User: One lysine on a strand of this target stands out, because a binder's second CDR loop already closes around it, with an acidic side chain pairing with its positive charge. The target is a bacterial nucleotidyltransferase, possibly one domain of it, and the binder is a nanobody. I'd like to go through some mutants one at a time, each against the best design so far, which I'll call the template.
Target sequence: MNNEIKIDIPHEKIAEFCKKNHIMKLSFFGSVLREDFGPDSDIDVLVDFIPGMGPGFFGLSHMELELSDIIGRKVDLRTPNELSRYFRDEVVSSARTEYAEG
Starting binder, the first template: QVQLVESGGGLVQAGGSLRLSCAASGFTVSSYPMAWYRQAPGKEREWVAAIAAGDGRTKYADSVKGRFTISRDNAKNTVYLQMNSLKPEDTAVYYCYVHLDSDYWGQGTQVTVSA

Computed backbone of the complex, before any changes:
Amino acid sequence: MNNEIKIDIPHEKIAEFCKKNHIMKLSFFGSVLREDFGPDSDIDVLVDFIPGMGPGFFGLSHMELELSDIIGRKVDLRTPNELSRYFRDEVVSSARTEYAEG
Amino acid sequence: QVQLVESGGGLVQAGGSLRLSCAASGFTVSSYPMAWYRQAPGKEREWVAAIAAGDGRTKYADSVKGRFTISRDNAKNTVYLQMNSLKPEDTAVYYCYVHLDSDYWGQGTQVTVSA
Repeated sequence: MNNEIKIDIPHEKIAEFCKKNHIMKLSFFGSVLREDFGPDSDIDVLVDFIPGMGPGFFGLSHMELELSDIIGRKVDLRTPNELSRYFRDEVVSSARTEYAEG
Repeated sequence: QVQLVESGGGLVQAGGSLRLSCAASGFTVSSYPMAWYRQAPGKEREWVAAIAAGDGRTKYADSVKGRFTISRDNAKNTVYLQMNSLKPEDTAVYYCYVHLDSDYWGQGTQVTVSA
């Protein structure tokens, strides 16, 4: 199974985005890691905020749009809380980390 | 039925060490980011350390970086805070925290560092 990222990654812009938004880890998951990734595919992104420092409900939507501009593709932004419990452990364990503090 | 129970606090001399524990039930600690906060009397609650879901990457407040270590034991469903080189300014009630469907806090454990 190929887990390579299928898009060009603006690493420095993503790091700046994470630092300003209290994100301690940002990872890619889903089709962007697979061979079925296509020109119309959304980019699935998992973010771990510092607990208690994440945005409110409306702020997450704004961050999704901002990150979409940075990456140049439509981003589907998720937190672990928003993943289906049936898939959460698989996604969390298989995601490819782009940014992490520490 | 989510519950966080802190333990391990106490009185310690400056320069000493303590290890705090946060036993969790009702959720899996490795599936969510978790944090320690602290509150000194008359002060606002402040963030101390966090651990990410999955691979367990960590982040620290500048005031504790290099002295404190957050970790977890997934088999015991427990998060720890190892506190070394303690200073009187570390005196506070320490709380474990997770955000699931709502905010969950433990009851807190008192840490007192004497000069």
Residues are numbered sequentially along each chain. How far can the answers be trusted?

Advisor: Every structure and every outcome here is computed: none of these binders has been made or tested, and the effects on binding are predictions. The lysine is the target's K25, and the binder residue paired with it is D55.

User: Start beside it, in CDR2. Say whether A52G hurts or helps the binder's binding to the target.

Advisor: It hurts, by prediction, and the template stays as it was. In the template, the binder's A52 rests its small side chain against the target's M24, K25 and D48. The mutant has no reliably modelled placement for G52, so its new contacts can't be read. A likely reason is that glycine has no side chain to fill that spot.

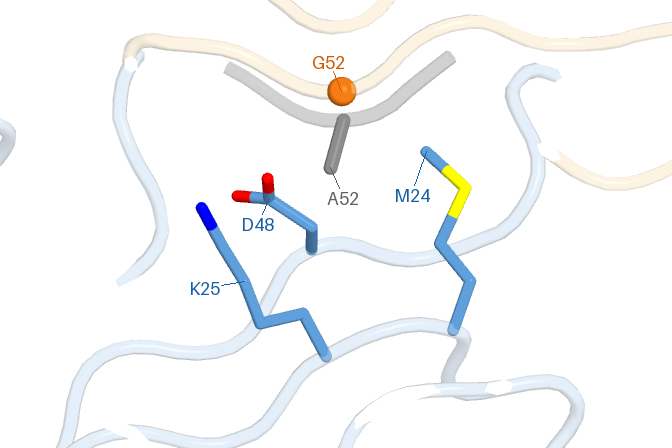
A52G, with the old side chain in gray, the new one in orange and target residues M24, K25 and D48 in blue. Dashes in these pictures mark polar contacts in a single prediction; the discussion ignores those that don't recur across predictions.

User: Does S31G/A53S/Y97F improve complementarity at the interface with the target?

Advisor: Yes, predicted binding improves, and all three replacements enter the template. In CDR1, S31 hydrogen-bonds to the target's D89, while G31 has only slight contact with P80, R88 and V92. In CDR2, residue 53 keeps its backbone hydrogen bonds to K25 and D48, and S53 adds another to D48. In CDR3, F97 stays against P51 and G52 just as Y97 does. The new serine bond may help, but the three changes arrive together, so none can be credited alone.

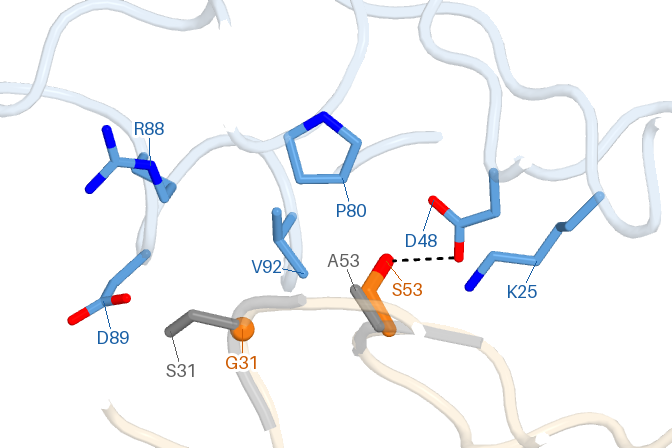
S31G and A53S, shown with target residues K25, D48, P80, R88, D89 and V92.

User: Suppose D55E were introduced into the binder. What would happen to its binding?

Advisor: Probably little change at all, according to the prediction, so the template keeps D55. That aspartate forms a salt bridge with the target's K25. E55 has only light contact with K25 and T97, and the binder's K59 gives up its packing on M24. Glutamate carries the same negative charge on a longer side chain, which may be why the swap is tolerated, though the contacts alone would suggest a loss.

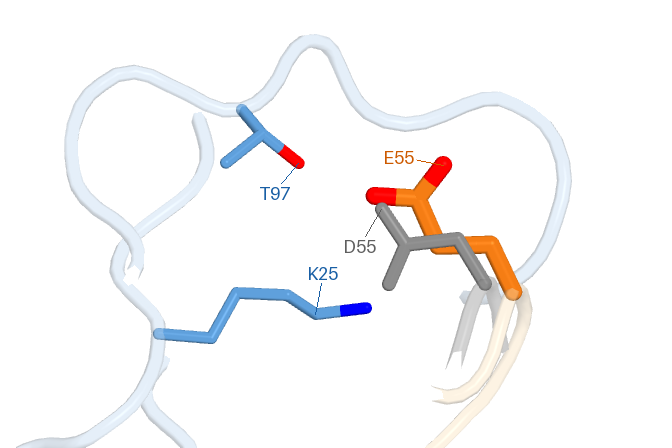
D55E beside target residues K25 and T97.

User: Hey, A35I/A52K/T58Q: good idea or bad idea for binding?

Advisor: Bad idea; predicted binding drops sharply, and the template is unchanged. A35, in CDR1, sits against the target's P51; A52 packs against M24 and K25; T58, in CDR2, only brushes M24 and E101. None of the three new side chains has a dependable modelled position. All are larger than the ones they replace, and K52 would also bring positive charge near K25, so crowding or repulsion is plausible. The trial can't say which replacement does the damage.

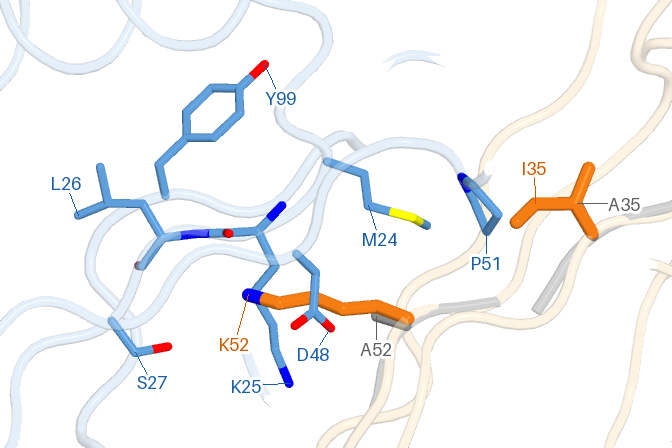
A35I and A52K laid onto the earlier design's pose, near target residues M24, K25, D48 and P51.

User: Does the S30L variant hold on to the target more tightly?

Advisor: Seemingly yes, by prediction, and L30 joins the template. S30, in CDR1, has only marginal contact with the target's V92. L30 packs against D89 instead, while S53 now reaches V92 and D55 packs along K25 as well as pairing with it. The larger side chain probably offers more surface for contact, and as this is a single replacement, the gain belongs to it.

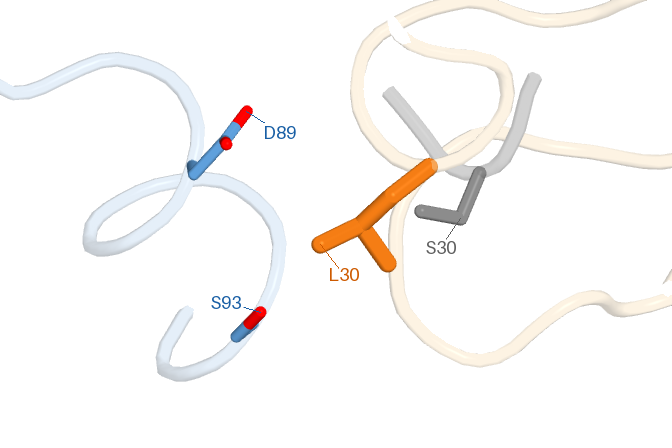
S30L near target residues D89 and S93.

User: Say whether G54D hurts or helps the binder's binding to the target.

Advisor: It hurts badly, by prediction, so G54 stays. This CDR2 glycine lies lightly against the target's K25, V92 and S93. D54 gains a salt bridge with K25, yet L30 loses D89, and S53 loses both its backbone bond to K25 and its packing on V92. The new charge pair apparently doesn't repay what a side chain here disturbs.

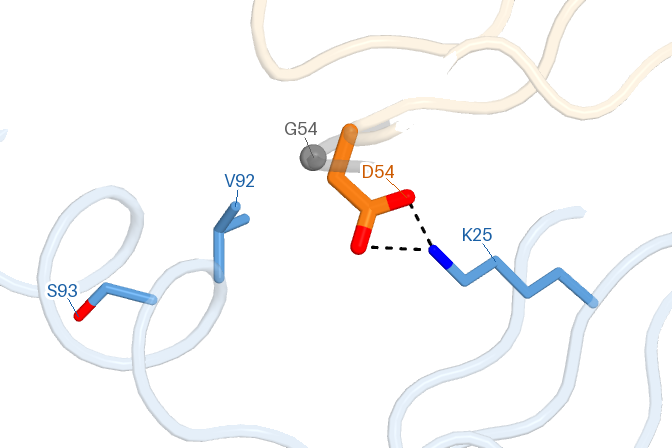
G54D beside target residues K25, V92 and S93.

User: Does I51Q/G54N/D55F improve complementarity at the interface with the target?

Advisor: No, predicted binding worsens greatly, and none of the three is kept. Residue 51, in CDR2, touches the target's M24 only lightly as either isoleucine or glutamine. N54 packs against V92 and S93, but F55 has no lasting contact, whereas D55 pairs with K25 and hydrogen-bonds to T97. S53 also loses V92. Phenylalanine has no charge to offer K25, a probable part of the loss, though the three effects can't be separated.

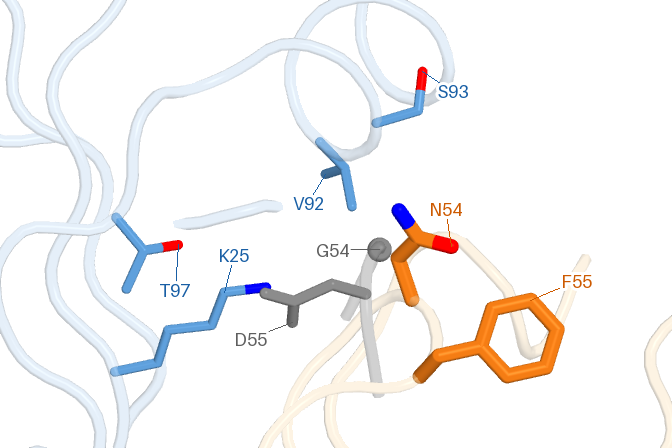
G54N and D55F with target residues K25, V92, S93 and T97.

User: Suppose Y32H were introduced into the binder. What would happen to its binding?

Advisor: It would likely improve, the prediction says, and H32 enters the template. Both side chains, in CDR1, pack against the target's P80, N81 and R88. The difference is in the polar contact: Y32 hydrogen-bonds to R88, H32 to N81. Histidine is smaller but still aromatic and polar, so it can plausibly keep the packing while changing hydrogen-bond partner.

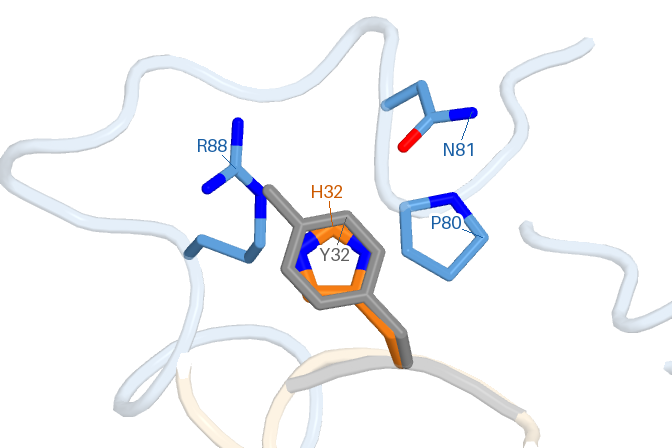
Y32H against target residues P80, N81 and R88.

User: Hey, H32Y/S53Q/D55Q: good idea or bad idea for binding?

Advisor: Bad idea; predicted affinity falls steeply, and the template stands. Y32 returns to R88 and loses N81. Q53 keeps the backbone bonds to K25 and D48 but loses the side chain's bond to D48 and its packing on V92. Q55 merely grazes K25, where D55 has a salt bridge. T28 and L30, both in CDR1, also let go of D89. Losing the negative charge at 55 probably matters, but the blame is shared among three replacements.

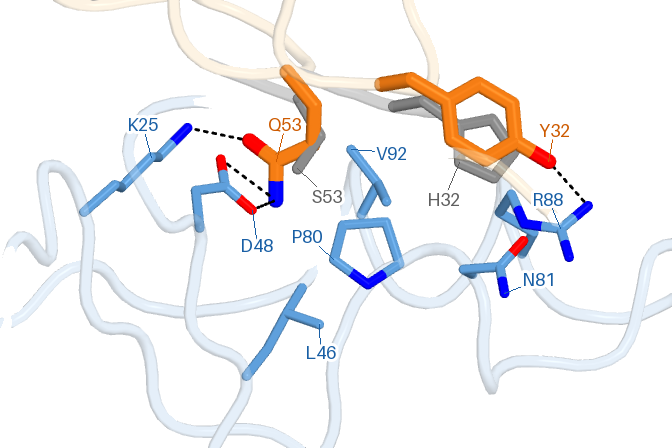
H32Y and S53Q near target residues K25, D48, P80, N81, R88 and V92.

User: Does the P33V variant hold on to the target more tightly?

Advisor: Seemingly not; its predicted grip loosens a great deal, and P33 remains. This CDR1 proline packs against the target's D48 and P51. V33 can't be placed with any certainty, so its contacts stay unknown. Valine is also nonpolar, so greasiness alone doesn't seem to be enough; proline's rigid ring may matter.

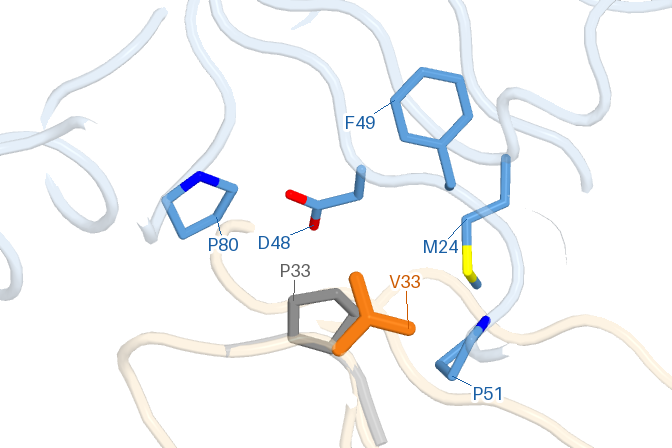
P33V laid onto the earlier design's pose, near target residues D48, P51 and P80.

User: Say whether S53D hurts or helps the binder's binding to the target.

Advisor: It hurts, and the predicted loss is large, so S53 stays. In the template, S53 hydrogen-bonds to the target's D48 through its side chain, bonds to K25 and D48 through its backbone, and packs on V92. The model gives D53 no trustworthy position. A negative side chain beside the negative D48 would probably be repelled.

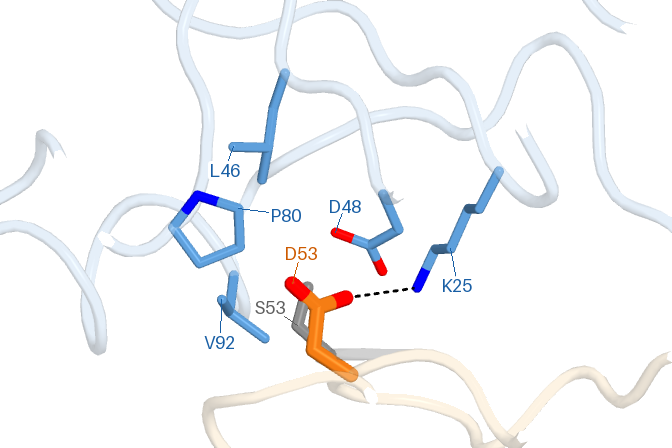
S53D near target residues K25, D48, P80 and V92.

User: Does G54L improve complementarity at the interface with the target?

Advisor: No, predicted binding worsens by a wide margin, and the template keeps its glycine. L54 packs against the target's V92, and both P33 and S53 pick up P80. In exchange, T28 loses its hydrogen bond to D89 and its packing there, and L30 loses D89 too. The bulkier side chain may unsettle the neighboring CDR1 contacts.

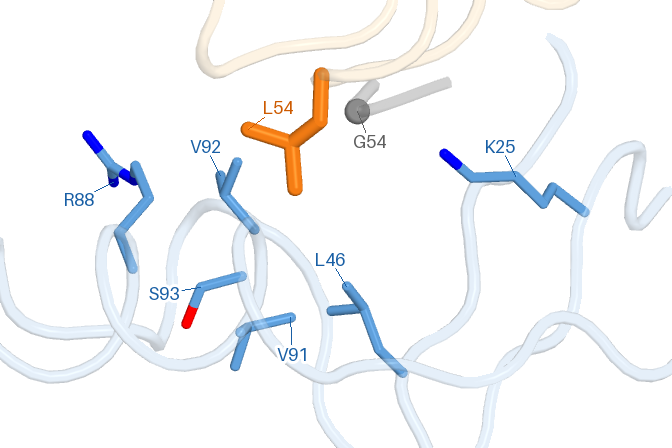
G54L beside target residues K25, R88, V92 and S93.

User: Suppose A52F/S53G/L100F were introduced into the binder. What would happen to its binding?

Advisor: It would probably weaken severely, by prediction, and all three are left out. A52 touches M24, K25 and D48; S53 holds K25, D48 and V92; L100, in CDR3, makes a backbone hydrogen bond to the target's N81. None of the replacements has a position the model can vouch for. F52 is far bulkier than alanine and G53 has no hydroxyl, so either could contribute, but the trial doesn't separate them from L100F.

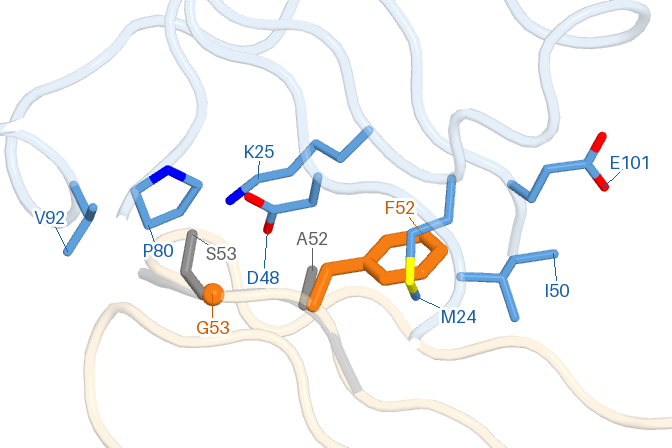
A52F and S53G laid onto the earlier design's pose, near target residues M24, K25, D48 and V92.

User: Hey, G54S: good idea or bad idea for binding?

Advisor: Bad idea; predicted binding drops heavily, and the template doesn't change. S54 gains a hydrogen bond to K25, but T28 and L30 both lose their contacts with D89. Serine is small, so even a modest side chain seems to cost more here than its new bond returns.

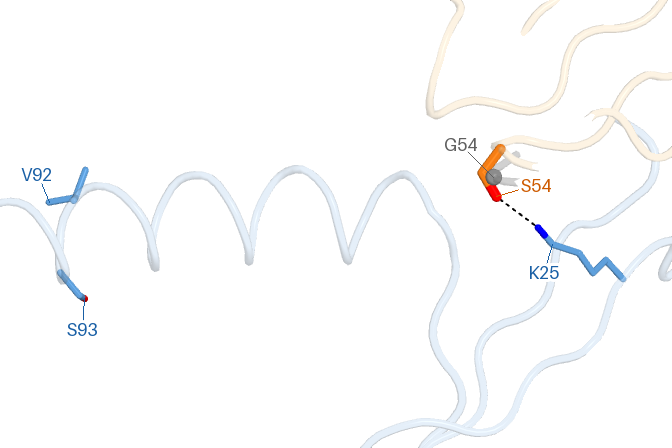
G54S with target residues K25, V92 and S93.

User: Does the G54Q variant hold on to the target more tightly?

Advisor: Seemingly not; its predicted grip is far looser, and G54 is retained. Q54 packs against V92, while T28 and L30 again part from D89. A long polar side chain seems no better suited to this spot, perhaps because glycine's lack of one is what counts.

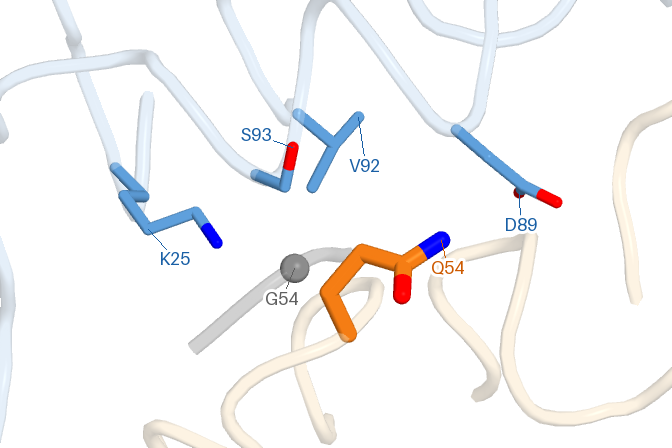
G54Q with target residues K25, D89, V92 and S93.

User: Say whether P33R hurts or helps the binder's binding to the target.

Advisor: It hurts severely, by prediction, and P33 stays. The proline's packing on D48 and P51 is replaced by an arginine whose position the model leaves unresolved. An attraction to D48's negative charge might be expected, but arginine is long and flexible, and probably a poor substitute for a compact ring.

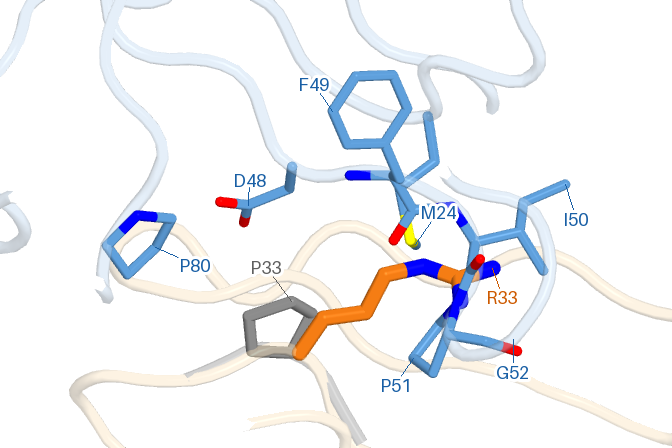
P33R laid onto the earlier design's pose, near target residues D48, P51 and P80.

User: Which design comes out on top?

Advisor: The template that has stood since Y32H. It carries S30L/S31G/Y32H/A53S/Y97F and is predicted to bind far better than the starting design.
Final binder: QVQLVESGGGLVQAGGSLRLSCAASGFTVLGHPMAWYRQAPGKEREWVAAIASGDGRTKYADSVKGRFTISRDNAKNTVYLQMNSLKPEDTAVYYCFVHLDSDYWGQGTQVTVSA

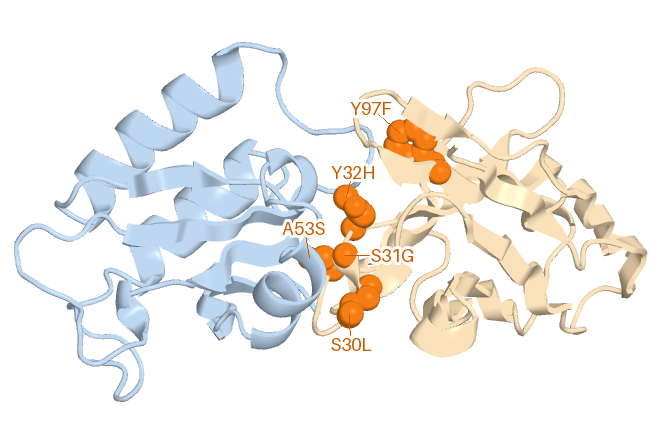
The whole final complex, with the target in pale blue, the binder in pale orange and the side chains that differ from the start as orange spheres.

User: So what does this target want from a binder?

Advisor: The predictions favor a close-fitting CDR2 around K25 and D48. Position 55 wants a negative charge for K25: glutamate does about as well as aspartate, while the mutants with phenylalanine or glutamine there fare much worse, though always alongside other changes. Position 52 wants alanine; glycine alone is worse, and lysine and phenylalanine appear only in losing combinations. Position 53 favors a small, uncharged polar serine. Aspartate alone is harmful there, while glutamine and glycine fail in company.

Position 54 should stay glycine. Aspartate, serine, leucine and glutamine each fail alone, even when they gain contacts, so a new bond to K25 is no guarantee of better binding.

In CDR1, keep proline at 33 against D48 and P51, leucine at 30 against D89, and histidine at 32 against P80, N81 and R88. The value of G31 and F97 remains unclear, since they arrive together with S53.

Other modelled contacts are worth preserving, though no trial tests them: K59's salt bridge with E101, W47's packing on I50 and M53, and Y37's hydrogen bond to the backbone of P51. Above all, avoid bulk at 52, any side chain at 54, and extra negative charge at 53, next to D48.